# A nanobody against the helices and loops of a DUF1844 protein

A phenylalanine sits in a loop of the target, a bacterial DUF1844 domain-containing protein, beside a helical surface of methionines, serines and asparagines. Our starting nanobody meets this site with all three CDRs and part of its framework. The structures and outcomes here all come from computation, not from experiment.

Target: MVEEKMSQSEMQFIQFVSMLSNSAMQHLGKFINPVTGKIEKSLEAAKATIDLLAMFKEKTKNNLTRREEETLNNSLANLQLNYADEAKREEEKPKGETKKSP

Starting nanobody: EVQLVESGGGLVQPGGSLRLSCTASGMNFDNANMGWYRQAPGNQRELAATILVFDIKLYADSVKGRFTISRDKNTVYLQMNSLKPEDTAVYYCHLMVFLALGSYTEYWGQGTQVTVSS

Predicted complex (target, then binder):
Amino acid sequence: MVEEKMSQSEMQFIQFVSMLSNSAMQHLGKFINPVTGKIEKSLEAAKATIDLLAMFKEKTKNNLTRREEETLNNSLANLQLNYADEAKREEEKPKGETKKSP
Amino acid sequence: EVQLVESGGGLVQPGGSLRLSCTASGMNFDNANMGWYRQAPGNQRELAATILVFDIKLYADSVKGRFTISRDKNTVYLQMNSLKPEDTAVYYCHLMVFLALGSYTEYWGQGTQVTVSS
């Protein structure tokens, strides 16, 4: 299917995915909060945001443009990898931690 | 104060190339979308290309394969190859900074003219 222009609806969807992705990355400690200028790490909040995006993927199945689908899928994949990395880091965090070989 | 400094427009023959650049200053832009919109006479402003988080690059169908967007920190570039008369427009640097859920701030450059004509 050929799409000549990005509609207002498509732009709003992309902006929405970008907004939640940036929020999740802030809560993963990867981006600063641009309003406070501080790192606001919360793995619980990051996971909630990632789960929200996954729910939107399910609810919008077969109803997305190619650009929308690519953006959402790429964003989710990257967020899930970043979450897993930070979750592993938290598991290993305490000083004197027991080393766990993979 | 956020400031956008654009360069690189001009007159070029069909099939030619131009490279636009836009440098943003005045805050941290790690979490911003940066890109280019264009507006031809008598038309609405439309997205040409943008870079999102995770270096996700989006292009209008009309420019895909011919334009390449890239970013180095606070500078976004648009390499425009195989230019067509239909690409004639004012190109605006666009920055979108996400502040909170449902909240964002946009910044626009002054625009640079690209003219593709024989």

Numbering is sequential along each chain and follows no antibody scheme. Each round alters the template, meaning the best design so far, and is compared with it.

## The F31 loop and the flanks of the site

We begin with D30W in the binder's CDR1, where the aspartate only grazes target F31. For this binder, the change is predicted to be binding-neutral. The tryptophan does lie against F31, but binder N28 loses target I32, so one contact may simply pay for another. We keep D30.

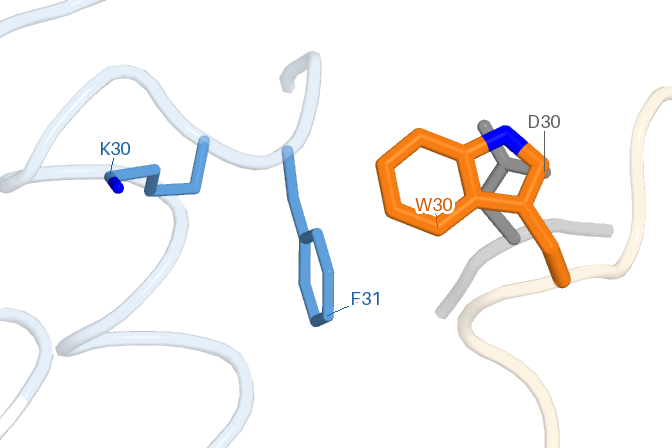
D30W near target K30 and F31, with the old side chain gray, the new one orange and target residues blue. Each close-up shows one of several predicted models, with close polar atoms joined by dashes; the description keeps to bonds found in a majority of the models.

V53Y replaces a CDR2 valine that rests on target F31. It is likely a setback for binding. Yet the tyrosine keeps F31, adds target S18, S21 and N22, and hydrogen-bonds to the backbone of S18 and N22. The contacts don't explain the loss, though a rigid ring may fit awkwardly so close to the helix. The valine stays.

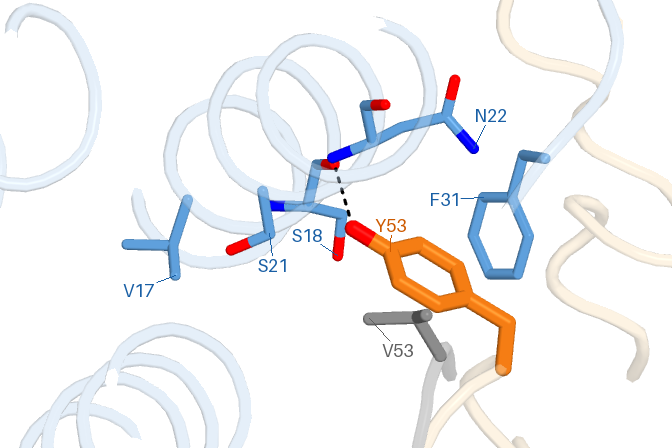
V53Y with target V17, S18, S21, N22 and F31.

Next the binder is changed by L58I, at a CDR2 leucine lying on target I14. What follows in the prediction is stronger binding. The isoleucine holds I14 and also reaches target M6, so moving the branch probably suits this nonpolar patch better. I58 enters the template.

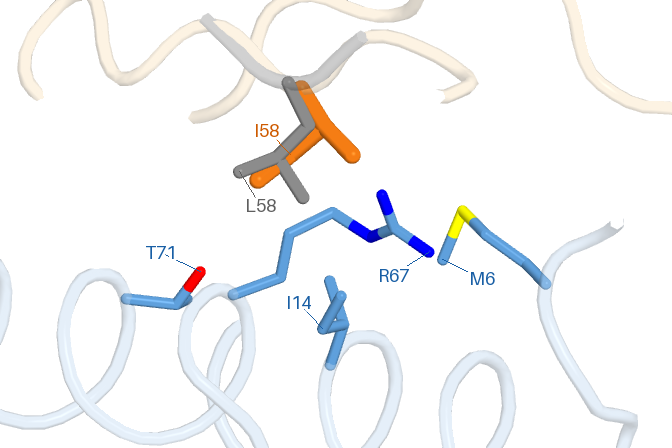
L58I with target M6, I14, R67 and T71.

G102M adds a side chain in CDR3, where the glycine just brushes target M19. In terms of predicted binding, it is neither a gain nor a loss. The methionine settles on M19 and binder N31 picks up target P34, but perhaps ordering such a flexible chain costs what it earns. The template is unchanged.

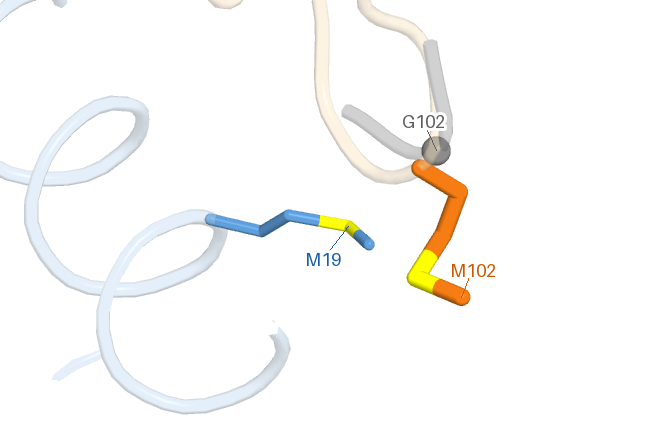
G102M beside target M19.

## CDR2 against the helices

V53I/F54V alters neighbors: binder V53 touches target F31, while F54 spans target M25, S75, N78 and L79. The pair is predicted to hinder binding. I53 adds target S21 and N22, but V54 retains only M25 and S75. I suspect valine is too short to bridge the surface, although the two changes cannot be separated. Neither is kept.

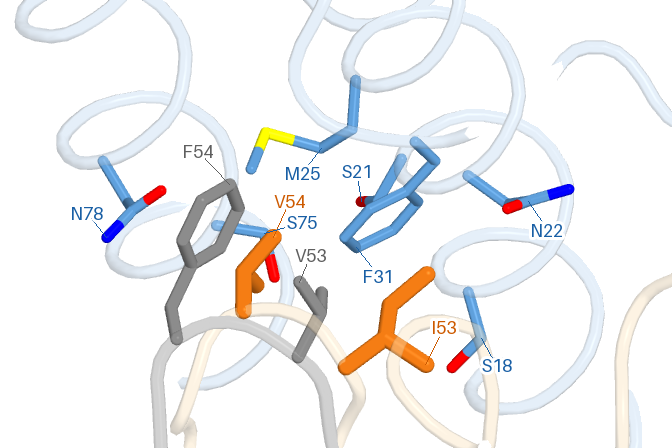
V53I/F54V with target S18, S21, N22, M25, F31, S75 and N78.

F54Q/I58D puts polar groups in place of the ring on target M25, S75, N78 and L79 and the isoleucine on target M6 and I14. This is likely a major setback for binding. The pose shifts, and Q54 hydrogen-bonds to target N74, S75 and the backbone of T71. D58 gives up I14, and binder L47 leaves M6. The new bonds apparently cannot repay the lost nonpolar packing, and we drop the pair.

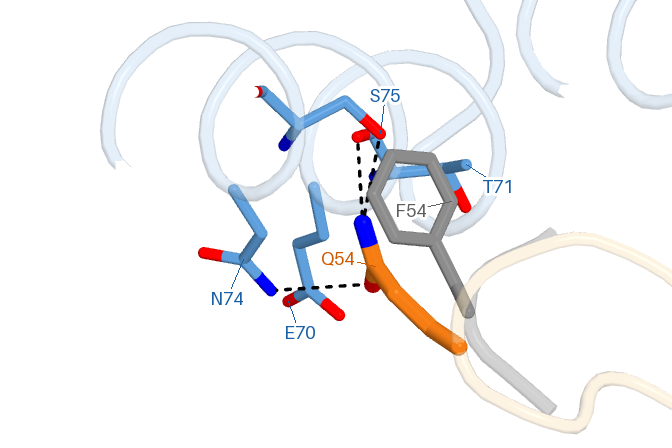
F54Q with target E70, T71, N74 and S75, the old binder laid onto the new pose.

The next round brings L52P/Y104F; binder L52 sits on target I14, and Y104 has no stable partner. The computed result is impaired binding. P52 still touches I14 and gains a backbone hydrogen bond with target S18, while F104 remains uninvolved. Nearby contacts rearrange, with binder V53 leaving target F31 for S18. Proline may be distorting CDR2, though an indirect effect of F104 is possible. The template stands.

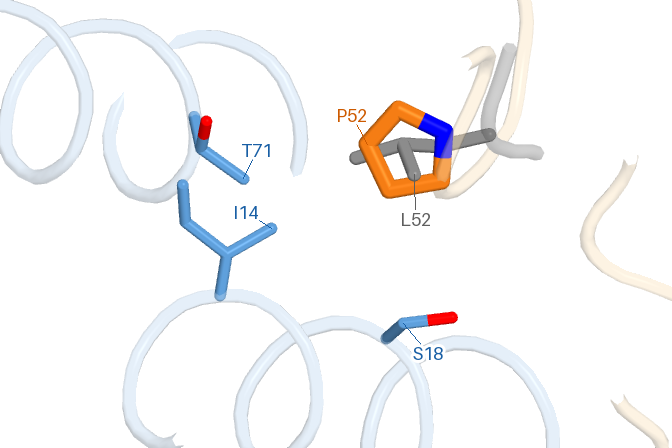
L52P with target I14, S18 and T71.

F54Y/S103Y adds a hydroxyl to the ring lying across target M25, S75, N78 and L79, and enlarges a CDR3 serine that skims target M19. For predicted binding, this is a long step backward. The complex can no longer be modelled reliably, so there are no contacts to read. The hydroxyl might lack room, or Y103 might disturb CDR3. Both are discarded.

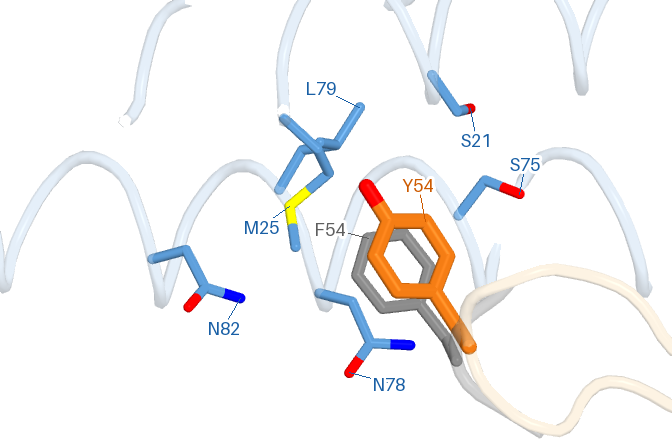
F54Y with target S21, M25, S75, N78, L79 and N82.

F54L/G102F exchanges that same ring for leucine and puts a ring on the glycine beside target M19. Together they are predicted to help binding. L54 keeps all of the phenylalanine's partners and adds target S21, and F102 covers target F16 and M19. Binder N31 leaves target F31, touches P34, and hydrogen-bonds to N22 and the backbone of I32. Leucine plausibly offers enough reach in a more adaptable shape, but the gain could come from either loop. Both changes join the template.

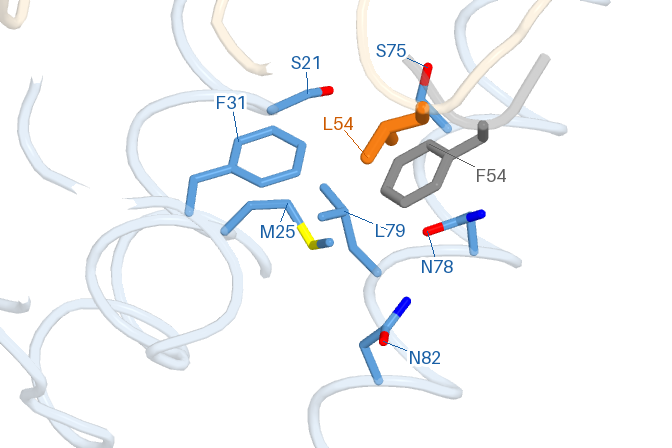
F54L with target S21, M25, F31, S75, N78, L79 and N82.

Now comes V53L/I56T. In this template, binder V53 contacts target S21, N22 and F31, and I56 contacts target N74 and S75. The pair is likely an improvement in binding. L53 extends to target S18, while T56 meets E70 and hydrogen-bonds to N74. Binder L52 and I58 also gain target T71 and R67, respectively. My reading is that leucine fills the space by F31 and threonine suits a polar stretch of helix, though neither is tested alone. We carry both forward.

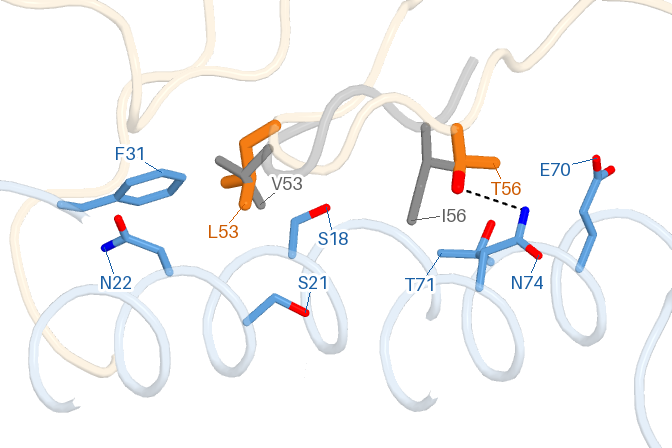
V53L/I56T with target S18, S21, N22, F31, E70, T71 and N74.

## The central helix and its neighbors

The binder is then changed by Y59F/F98H. Its Y59 has a backbone hydrogen bond to target R67, and F98 lies over target S18, M19 and N22, with a backbone bond to N22. What follows is weaker predicted binding. F59 preserves its bond and H98 touches the same residues, but the bond from position 98 disappears, as do binder N31's bonds to target N22 and I32. The smaller, more polar ring may unsettle this network, although the missing tyrosine hydroxyl could matter too. We keep Y59 and F98.

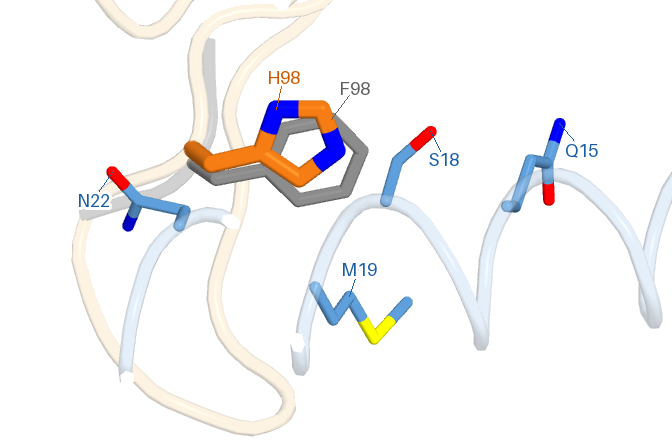
F98H with target Q15, S18, M19 and N22.

N33D puts a charge on the CDR1 asparagine that hydrogen-bonds to target S18. In modelled binding, it comes out level with the template. Aspartate makes the bond as well, presumably because either side chain can accept from the serine hydroxyl. The binder retains N33.

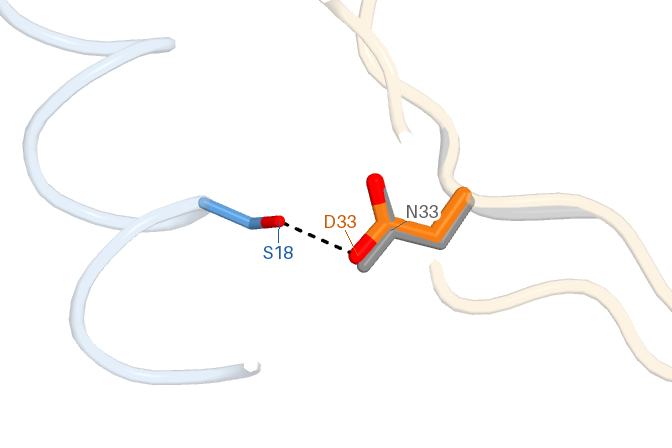
N33D beside target S18.

L54K/L101I changes the leucine spanning target S21, M25, S75, N78 and L79, along with a CDR3 leucine on target M19. The pair is predicted to hinder binding severely. K54 abandons its site and merely grazes target F31, while I101 moves to target L20. Binder L52 loses T71, I58 loses R67, and F98 loses its bond to N22. The cost of burying a charge at 54 is my leading suspect, with I101's share unknown. We take neither.

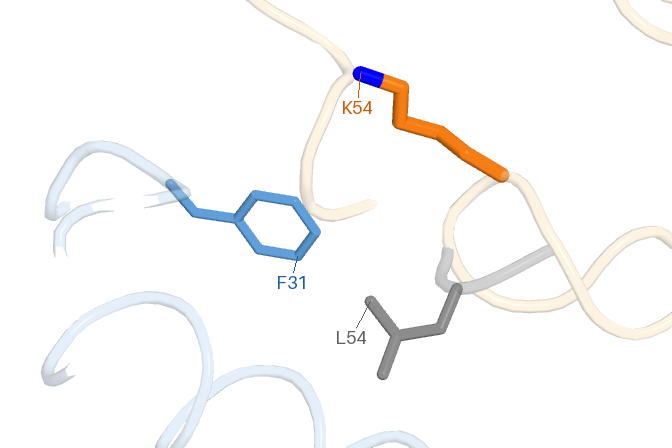
L54K near target F31, the old binder laid onto the new pose.

## Around the loop from F31 to V35

In D55G/L99I, the binder's aspartate has no lasting target contact, while its leucine touches target P34 and makes a backbone hydrogen bond to Q26. This is likely an improvement for binding. I99 keeps the bond and trades P34 for target V35, and G55 has no partner. Binder N28 now touches target I32, L54 reaches F31, and D61 meets E3. Glycine may relax the CDR2 turn, or isoleucine may fit the target loop better. Both go into the template.

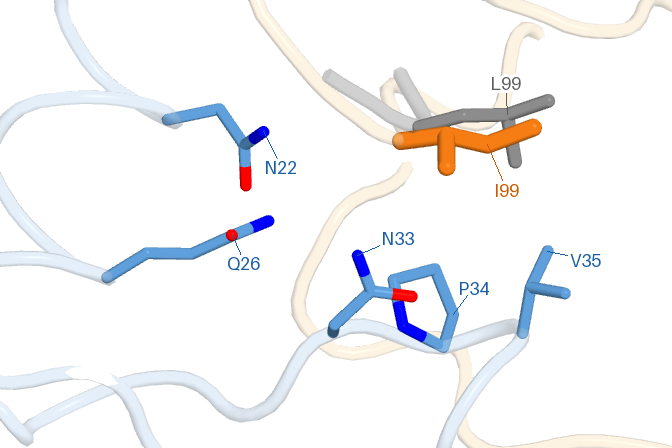
L99I with target N22, Q26, N33, P34 and V35.

D30V/K57Y replaces a binder aspartate that now lies against target F31 and a lysine with no steady partner. The computed consequence is impaired binding. V30 still touches F31, and Y57 finds nothing. Binder N28 loses target I32, as it did with D30W, and L53 loses S21. Since D30W was neutral, the I32 contact alone is a poor explanation, and the cause remains unclear. The template holds.

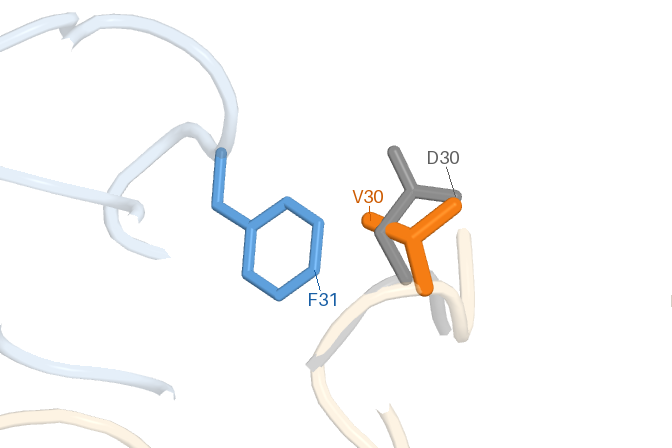
D30V beside target F31.

L53Q/L54A replaces both binder leucines, the first on target S18, S21, N22 and F31, the second on target S21, M25, F31, S75, N78 and L79. In predicted binding, it falls far behind the template. Q53 keeps only F31, A54 scarcely reaches N78, and binder N31 loses its bonds to N22 and I32. A new salt bridge from binder E46 to target K5 evidently cannot compensate for what looks like a hollowed-out core. The leucines stay.

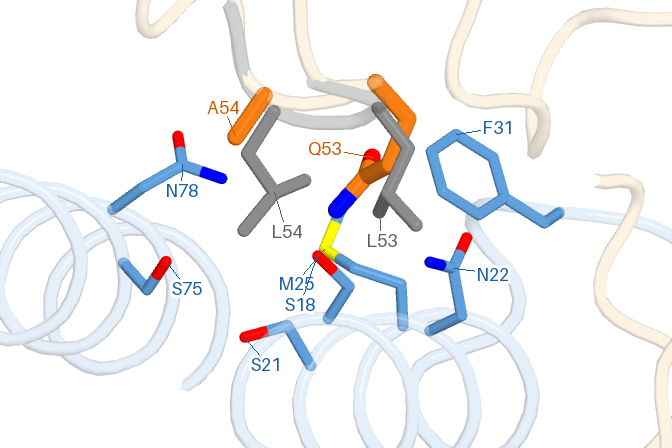
L53Q/L54A with target S18, S21, N22, M25, F31, S75 and N78.

## What the target wants

The best design carries V53L/F54L/D55G/I56T/L58I/L99I/G102F. It is predicted to bind far better than the starting nanobody, and its interface is modelled with confidence.

Final nanobody: EVQLVESGGGLVQPGGSLRLSCTASGMNFDNANMGWYRQAPGNQRELAATILLLGTKIYADSVKGRFTISRDKNTVYLQMNSLKPEDTAVYYCHLMVFIALFSYTEYWGQGTQVTVSS

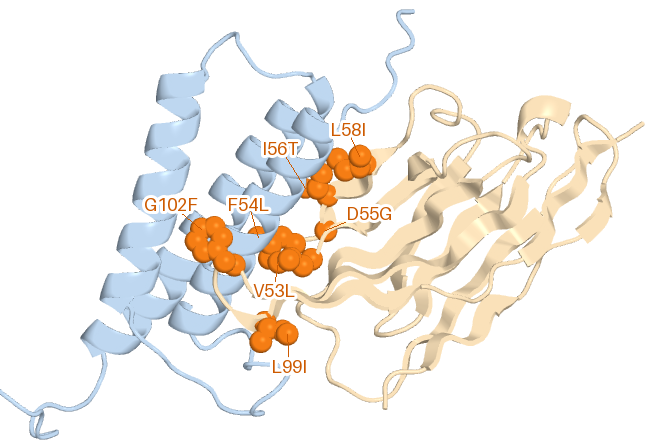
The whole final complex, target pale blue and binder pale orange, with side chains that differ from the start as orange spheres.

The predictions favor a nonpolar CDR2 core, with leucines at binder positions 53 and 54 filling the space between target F31 and the helices around S21, M25 and L79. Isoleucine at 58 bridges target M6 and I14, and is the only gain traced to a single change. Threonine at 56, facing target N74, and glycine at 55 belong to favorable pairs.

On the other side, the models favor CDR3 phenylalanines at 98 and 102 over target M19, and isoleucine at 99 against V35. Polar anchors complete the interface: binder N31 bonds to target N22 and I32, binder 33 offers an acceptor to S18, and framework D61 forms salt bridges with R66 and R67.

Above all, the predictions argue against small, polar or charged residues at 54, though each came with a second change. They also disfavor tyrosine at 53 and, less cleanly, proline at 52, aspartate at 58 and histidine at 98. Extra bulk or hydrogen bonds are not enough in themselves; the favored side chains fit the surface while leaving the neighboring contacts largely intact.